The target was a 4,5-dioxygenase from Pseudomonadota.

Target sequence: MTTPQRPVNSHTAYHAHIYFDEQSKALARRLCDASASEFGLKVGRFHEKLVGPHPCWSCQVTLGTRDFDRYIAWLEKNRQQLTVFIHPLTDDDVRDHTEFAYWLGDEIALNLDIFKAT

Starting antibody Fv, numbered sequentially along each chain: VH: EVQLVQSGAEVKKPGASVKVSCKASGYTNDLADMHWVRQAPGQGLEWIGYILPFIGYTTYRRKFQGRVTMTADTSTSTVYMELSSLRSEDTAVYYCARTGPDLDLDYTMDYWGQGTLVTVSS VL: DVQVTQSPSSLSASVGDRVTITCRSSQSISLYYAYNGLSWYLHKPGKAPQLLIYEASTRASGVPDRFSGSGSGTDFTLTISSLQPEDFATYYCQQRHFKTYTFGQGTKVEIK

All structures and outcomes described here were computed, and none was measured.

## Variant 1: heavy 33

The first replacement was D to G at heavy position 33, where the aspartate formed a salt bridge with target K42. Under this change, the predicted affinity moved downward, and the starting sequence remained the working design. The variant could not be placed reliably on the target, but glycine has no side chain, so the missing charge pair was a likely cause.

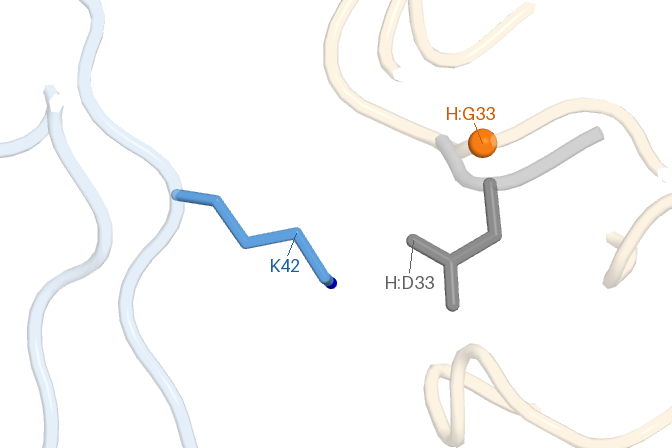
D to G at heavy position 33 beside target K42, with the old side chain in gray, the new residue in orange and the target in blue. Each close-up shows one of several predicted models, with close polar atoms joined by dashes; some don't hold up in repeat predictions, and the text doesn't count them.

## Variant 2: heavy 55

I to L at heavy position 55 altered a residue that rested against target G64. The predicted effect was weaker binding, and isoleucine was kept. No dependable structure emerged. Since the two side chains are isomers, the position of the branch may have mattered more than hydrophobicity.

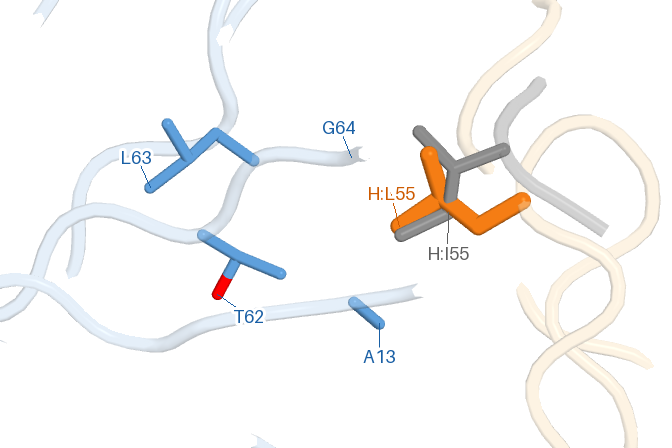
I to L at heavy position 55, with target A13, T62, L63 and G64.

## Variant 3: heavy 106

D to E at heavy position 106 lengthened another side chain paired with target K42. For this variant, predicted binding improved, and it became the working design. The glutamate gave up the salt bridge and only grazed target R45, but the binder shifted, bringing heavy F54 against target K42 and heavy L103 against target R45. The benefit probably came from this repositioning, since the long stems of lysine and arginine offer good surfaces for nonpolar packing.

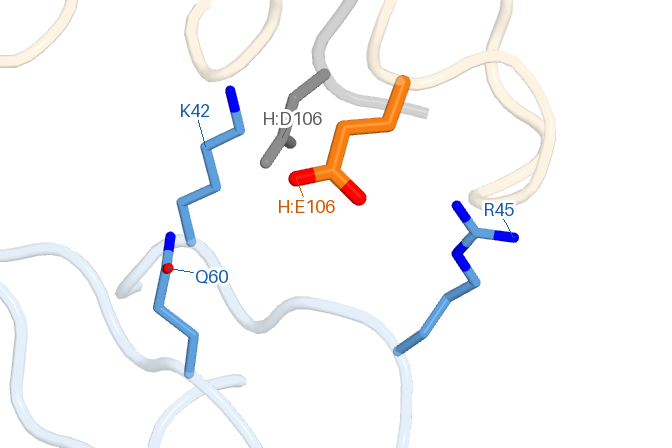
D to E at heavy position 106, with target K42, R45 and Q60.

## Variant 4: heavy 31 and light 98

L to V at heavy position 31 was combined with F to R at light position 98. The leucine had lain against target K42, and the phenylalanine against target I114 and F115. Scoring predicted much poorer binding, and both replacements were dropped. No reliable complex was obtained. Valine may have fallen short, or arginine may have suited the hydrophobic patch badly, but the effects could not be separated.

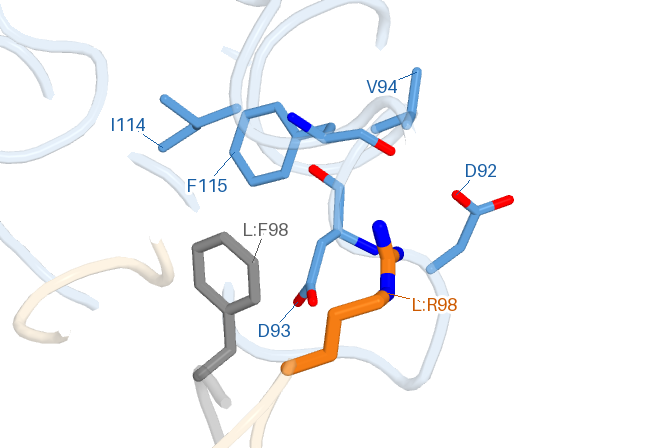
F to R at light position 98, overlaid on the earlier pose, with target D93, I114 and F115.

## Variant 5: heavy 103 and light 33

This variant carried L to Y at heavy position 103, which packed against target R45, and Y to H at light position 33, which brushed target G52. Under the pair, modelled affinity fell sharply, and the working design stood. Without a trustworthy structure the cause remained open, although a rigid ring might have fitted poorly in the leucine's place.

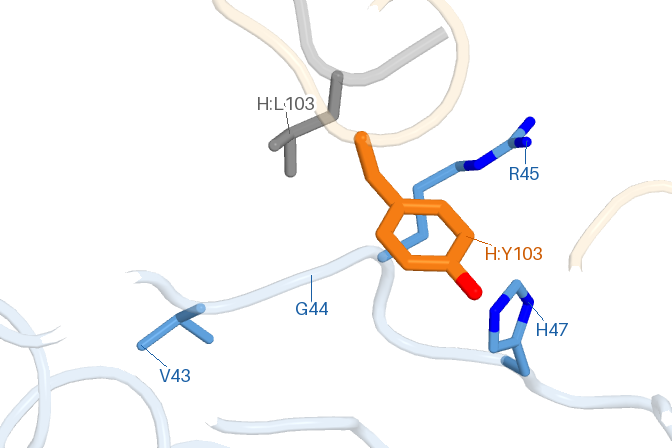
L to Y at heavy position 103, overlaid on the earlier pose, with target V43, G44, R45 and H47.

## Variant 6: heavy 106

E to T at heavy position 106 removed the glutamate that lightly touched target R45. The predicted effect was far weaker binding, so glutamate stayed. The variant's placement was uncertain, and so faint a contact did not explain the loss. Both aspartate and threonine are shorter than glutamate, which hinted that reach helped to set the binder's orientation.

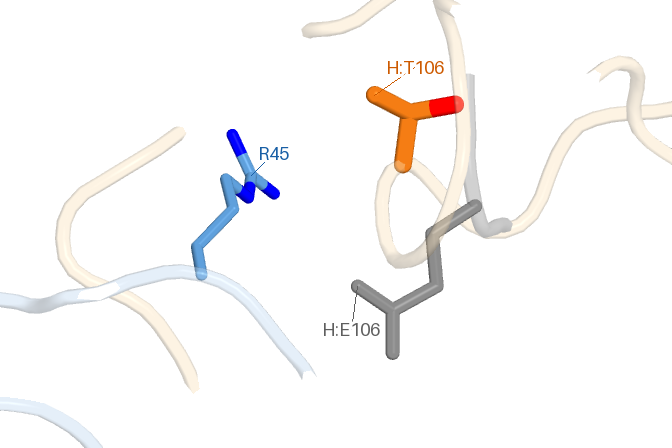
E to T at heavy position 106, overlaid on the earlier pose, with target R45.

## Variant 7: light 30 and 32

S to R at light position 30 accompanied Y to F at light position 32. The serine had just reached target I114, while the tyrosine leaned on target V51. Computed binding deteriorated greatly, and neither replacement was retained. The model settled on no clear arrangement. The bulky new cation or the missing hydroxyl could have been responsible; in the starting pose, this tyrosine had hydrogen-bonded to target H97.

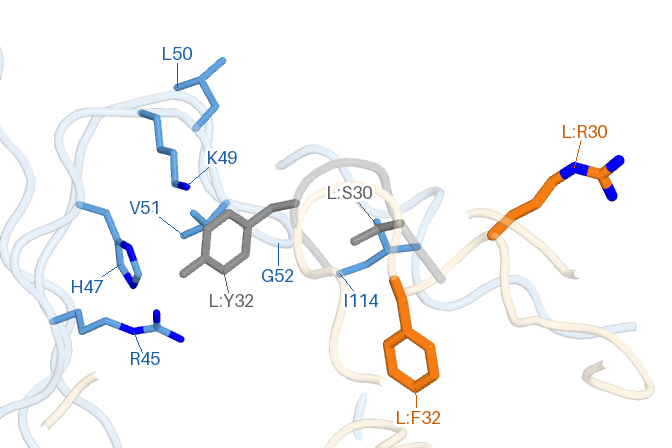
S to R at light position 30 and Y to F at light position 32, overlaid on the earlier pose, with target V51, G52 and I114.

## Variant 8: light 33 and 58

Y to D at light position 33 came with T to N at light position 58. The tyrosine had skimmed target G52, and the threonine had no lasting contact. Scoring predicted much better binding, and both entered the working design.

Neither new residue held a steady contact. Instead, light Y35 gained a hydrogen bond to target H47 and packing against target K49, while light F98 exchanged target I114 for D93. The effect therefore seemed indirect, perhaps through loop conformation, and could not be assigned to either replacement alone.

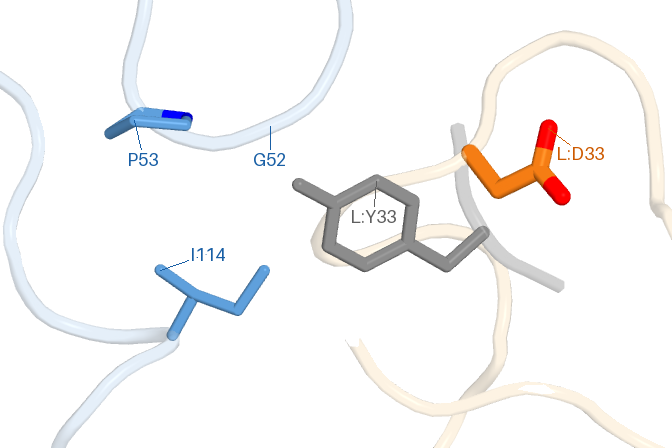
Y to D at light position 33, with target G52, P53 and I114.

## Variant 9: heavy 55 and light 35

I to L at heavy position 55 was paired with Y to D at light position 35. The isoleucine had touched target L63 and G64. The tyrosine had packed against target R45, H47, K49 and V51, hydrogen-bonding to the histidine. Predicted affinity moved steeply downward, and the variant was set aside.

The leucine met target A13 and L63, the aspartate found no stable partner, and heavy L52 and F54 left target K42. Losing the aromatic ring was plausibly costly, though the leucine had also been unfavorable alone.

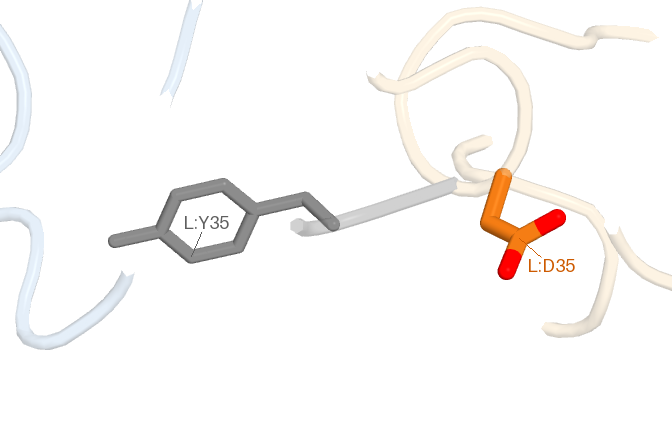
Y to D at light position 35, with the earlier binder overlaid on the new pose and no target residue near enough to draw.

## Variant 10: light 34 and 98

A to L at light position 34 and F to W at light position 98 enlarged two side chains. The alanine had contacted target K49, and the phenylalanine target D93, H97 and F115. The modelled effect was weaker binding, and neither was carried forward.

The leucine packed against target V51. The tryptophan kept the old ring's partners, added target P53 and I114, and hydrogen-bonded to target D93. However, light Y35 lost its hydrogen bond to target H47, so the added bulk may have disturbed a more valuable interaction.

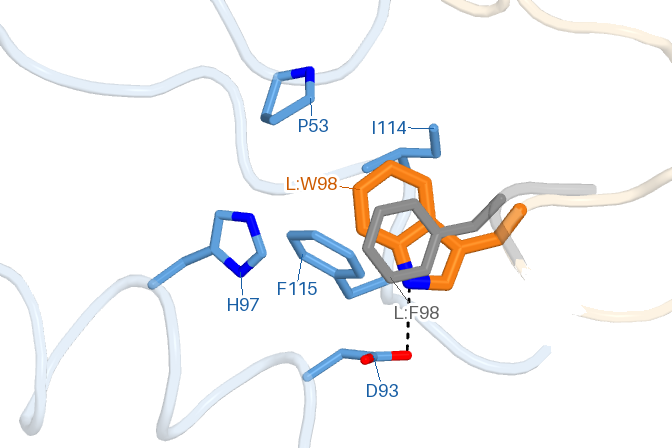
F to W at light position 98, with target P53, D93, H97, I114 and F115.

## Variant 11: heavy 31

L to K at heavy position 31 changed a residue that met target K42 through packing and a backbone hydrogen bond. For this variant, computed binding improved, and the lysine joined the working design.

It preserved both interactions, lay along target G40 and L41, and hydrogen-bonded to that glycine's backbone. Heavy F54 traded target T62 for L41, and light Y32 lost a backbone bond to target G52. Lysine seemed to suit the site because its stem could pack like leucine while its amine could reach a carbonyl.

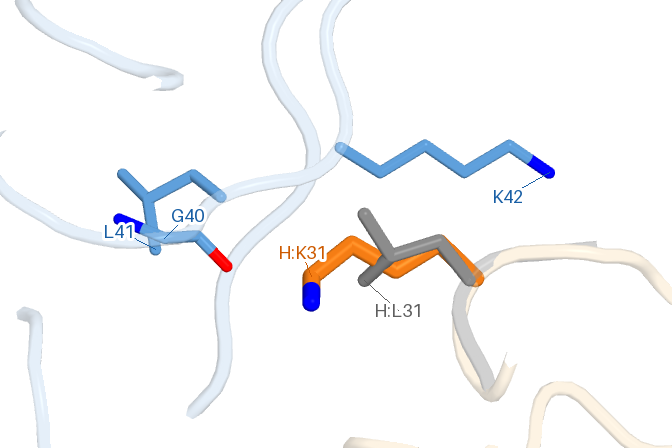
L to K at heavy position 31, with target G40, L41 and K42.

## Variant 12: light 99

K to R at light position 99 exchanged a residue that paired with target D93 and hydrogen-bonded to the backbone of target T90. Scoring predicted essentially unchanged binding, and lysine was retained. Arginine made both interactions and also touched target L89, while light F98 moved from target D93 to I114. Either cation apparently met the site's needs.

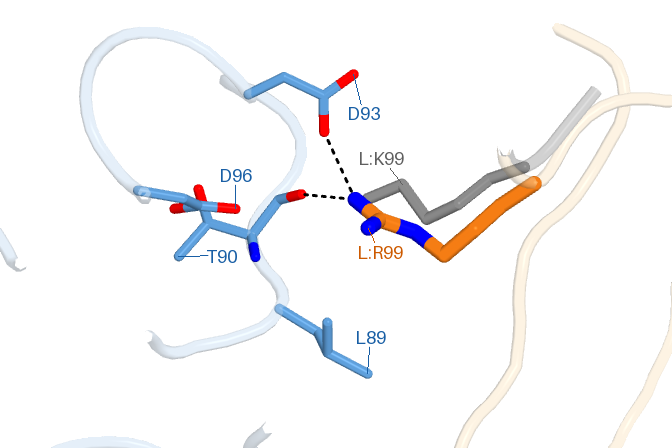
K to R at light position 99, with target L89, T90, D93 and D96.

## Variant 13: heavy 55 and 103

I to M at heavy position 55 was made with L to E at heavy position 103. The isoleucine had covered target L63 and G64, and the leucine target G44 and R45. Under these replacements, computed affinity dropped a long way, and both were discarded.

Methionine added target A13 and T62, whereas glutamate lay against target R45 without forming a salt bridge. Hydrogen bonds to the target backbone appeared elsewhere, but heavy L52 and F54 lost their hold around target L41 and K42. That packing may have mattered more, whichever replacement displaced it.

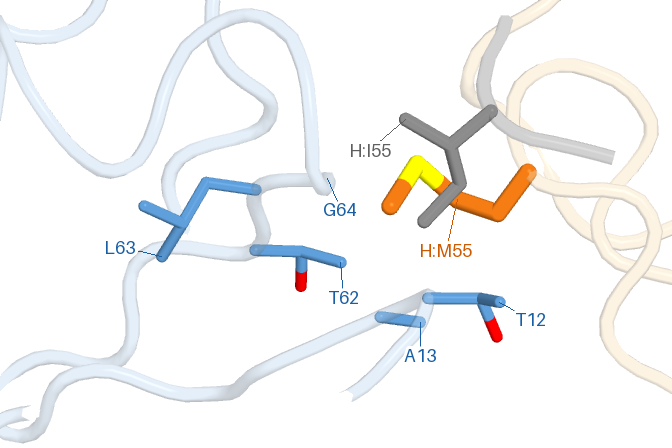
I to M at heavy position 55, with target A13, T62, L63 and G64.

## Variant 14: light 34 and 97

A to G at light position 34 accompanied H to R at light position 97. The alanine had glancing contacts with target K49, L50 and V51, as did the histidine with target I114. Expected binding became neither clearly stronger nor weaker, and the working design was kept. Glycine remained marginal, arginine hydrogen-bonded to the backbone of target I114, and light Y32 regained its backbone bond to target G52. These bonds may only have repaid the cost of displacing water.

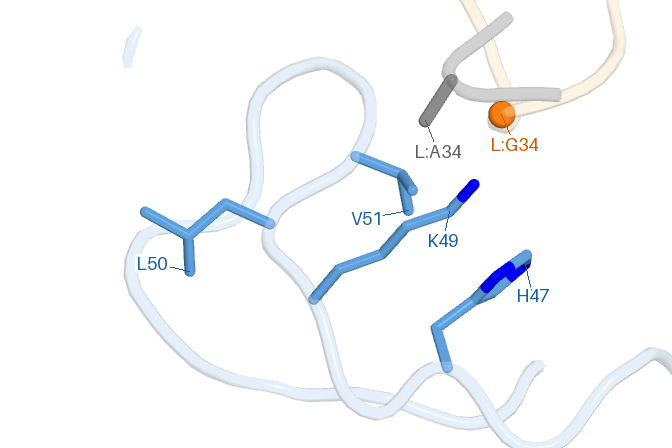
A to G at light position 34, with target H47, K49, L50 and V51.

## Variant 15: heavy 54 and light 55

F to L at heavy position 54 was combined with E to L at light position 55. The ring had rested on target L41 and K42, and the glutamate had formed a salt bridge with target R45. Predicted binding deteriorated, and neither replacement was adopted.

Heavy L54 kept only target L41, and light L55 made no persistent contact. Heavy D104 took up a salt bridge with target R45, but heavy K31 left target G40 and heavy L103 left target G44. Reduced packing, the loss of the original charge pair, or both could have accounted for the decline.

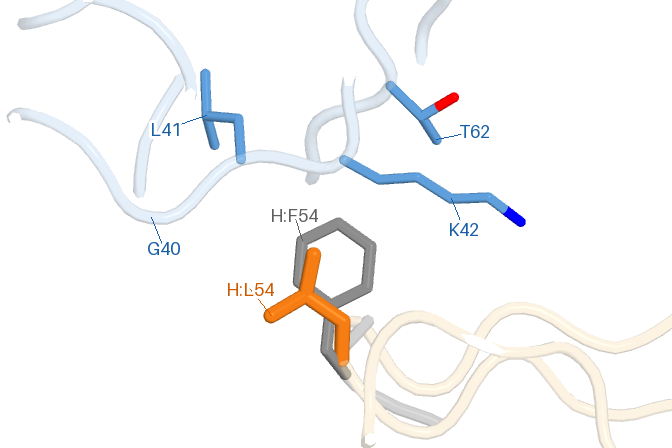
F to L at heavy position 54, with target G40, L41, K42 and T62.

## The resulting design

The best design overall was variant 11: VH: EVQLVQSGAEVKKPGASVKVSCKASGYTNDKADMHWVRQAPGQGLEWIGYILPFIGYTTYRRKFQGRVTMTADTSTSTVYMELSSLRSEDTAVYYCARTGPDLDLEYTMDYWGQGTLVTVSS VL: DVQVTQSPSSLSASVGDRVTITCRSSQSISLYDAYNGLSWYLHKPGKAPQLLIYEASNRASGVPDRFSGSGSGTDFTLTISSLQPEDFATYYCQQRHFKTYTFGQGTKVEIK

It carried L to K at heavy position 31, D to E at heavy position 106, Y to D at light position 33 and T to N at light position 58. Its predicted binding was far better than that of the start, and its interface was modelled with confidence.

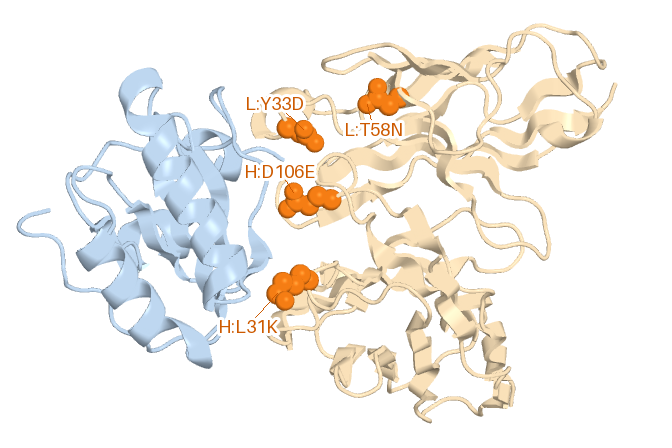
The whole final complex, with the target in pale blue, the binder in pale orange and the side chains that differ from the start as orange spheres.

On the heavy chain, the predictions favored surrounding target K42 with an acid at position 33, nonpolar side chains at 52 and 54, and a lysine at 31 that reached the neighboring backbone. They also preferred isoleucine at 55, leucine at 103 and glutamate at 106, despite that glutamate's scant contact.

On the light chain, they favored tyrosine at 35 against target R45, H47 and K49, an acid at 55 for target R45, phenylalanine at 98 beside target F115, and either lysine or arginine at 99 for target D93. Light D33 and N58 were favored together, and several of the other preferences also rested on paired replacements.

The changes to avoid were those that stripped away aromatic contacts, put charge in place of heavy L103 or light F98, or pulled the heavy chain off target K42. Extra contacts from a larger side chain did not improve predicted binding when these central interactions were weakened.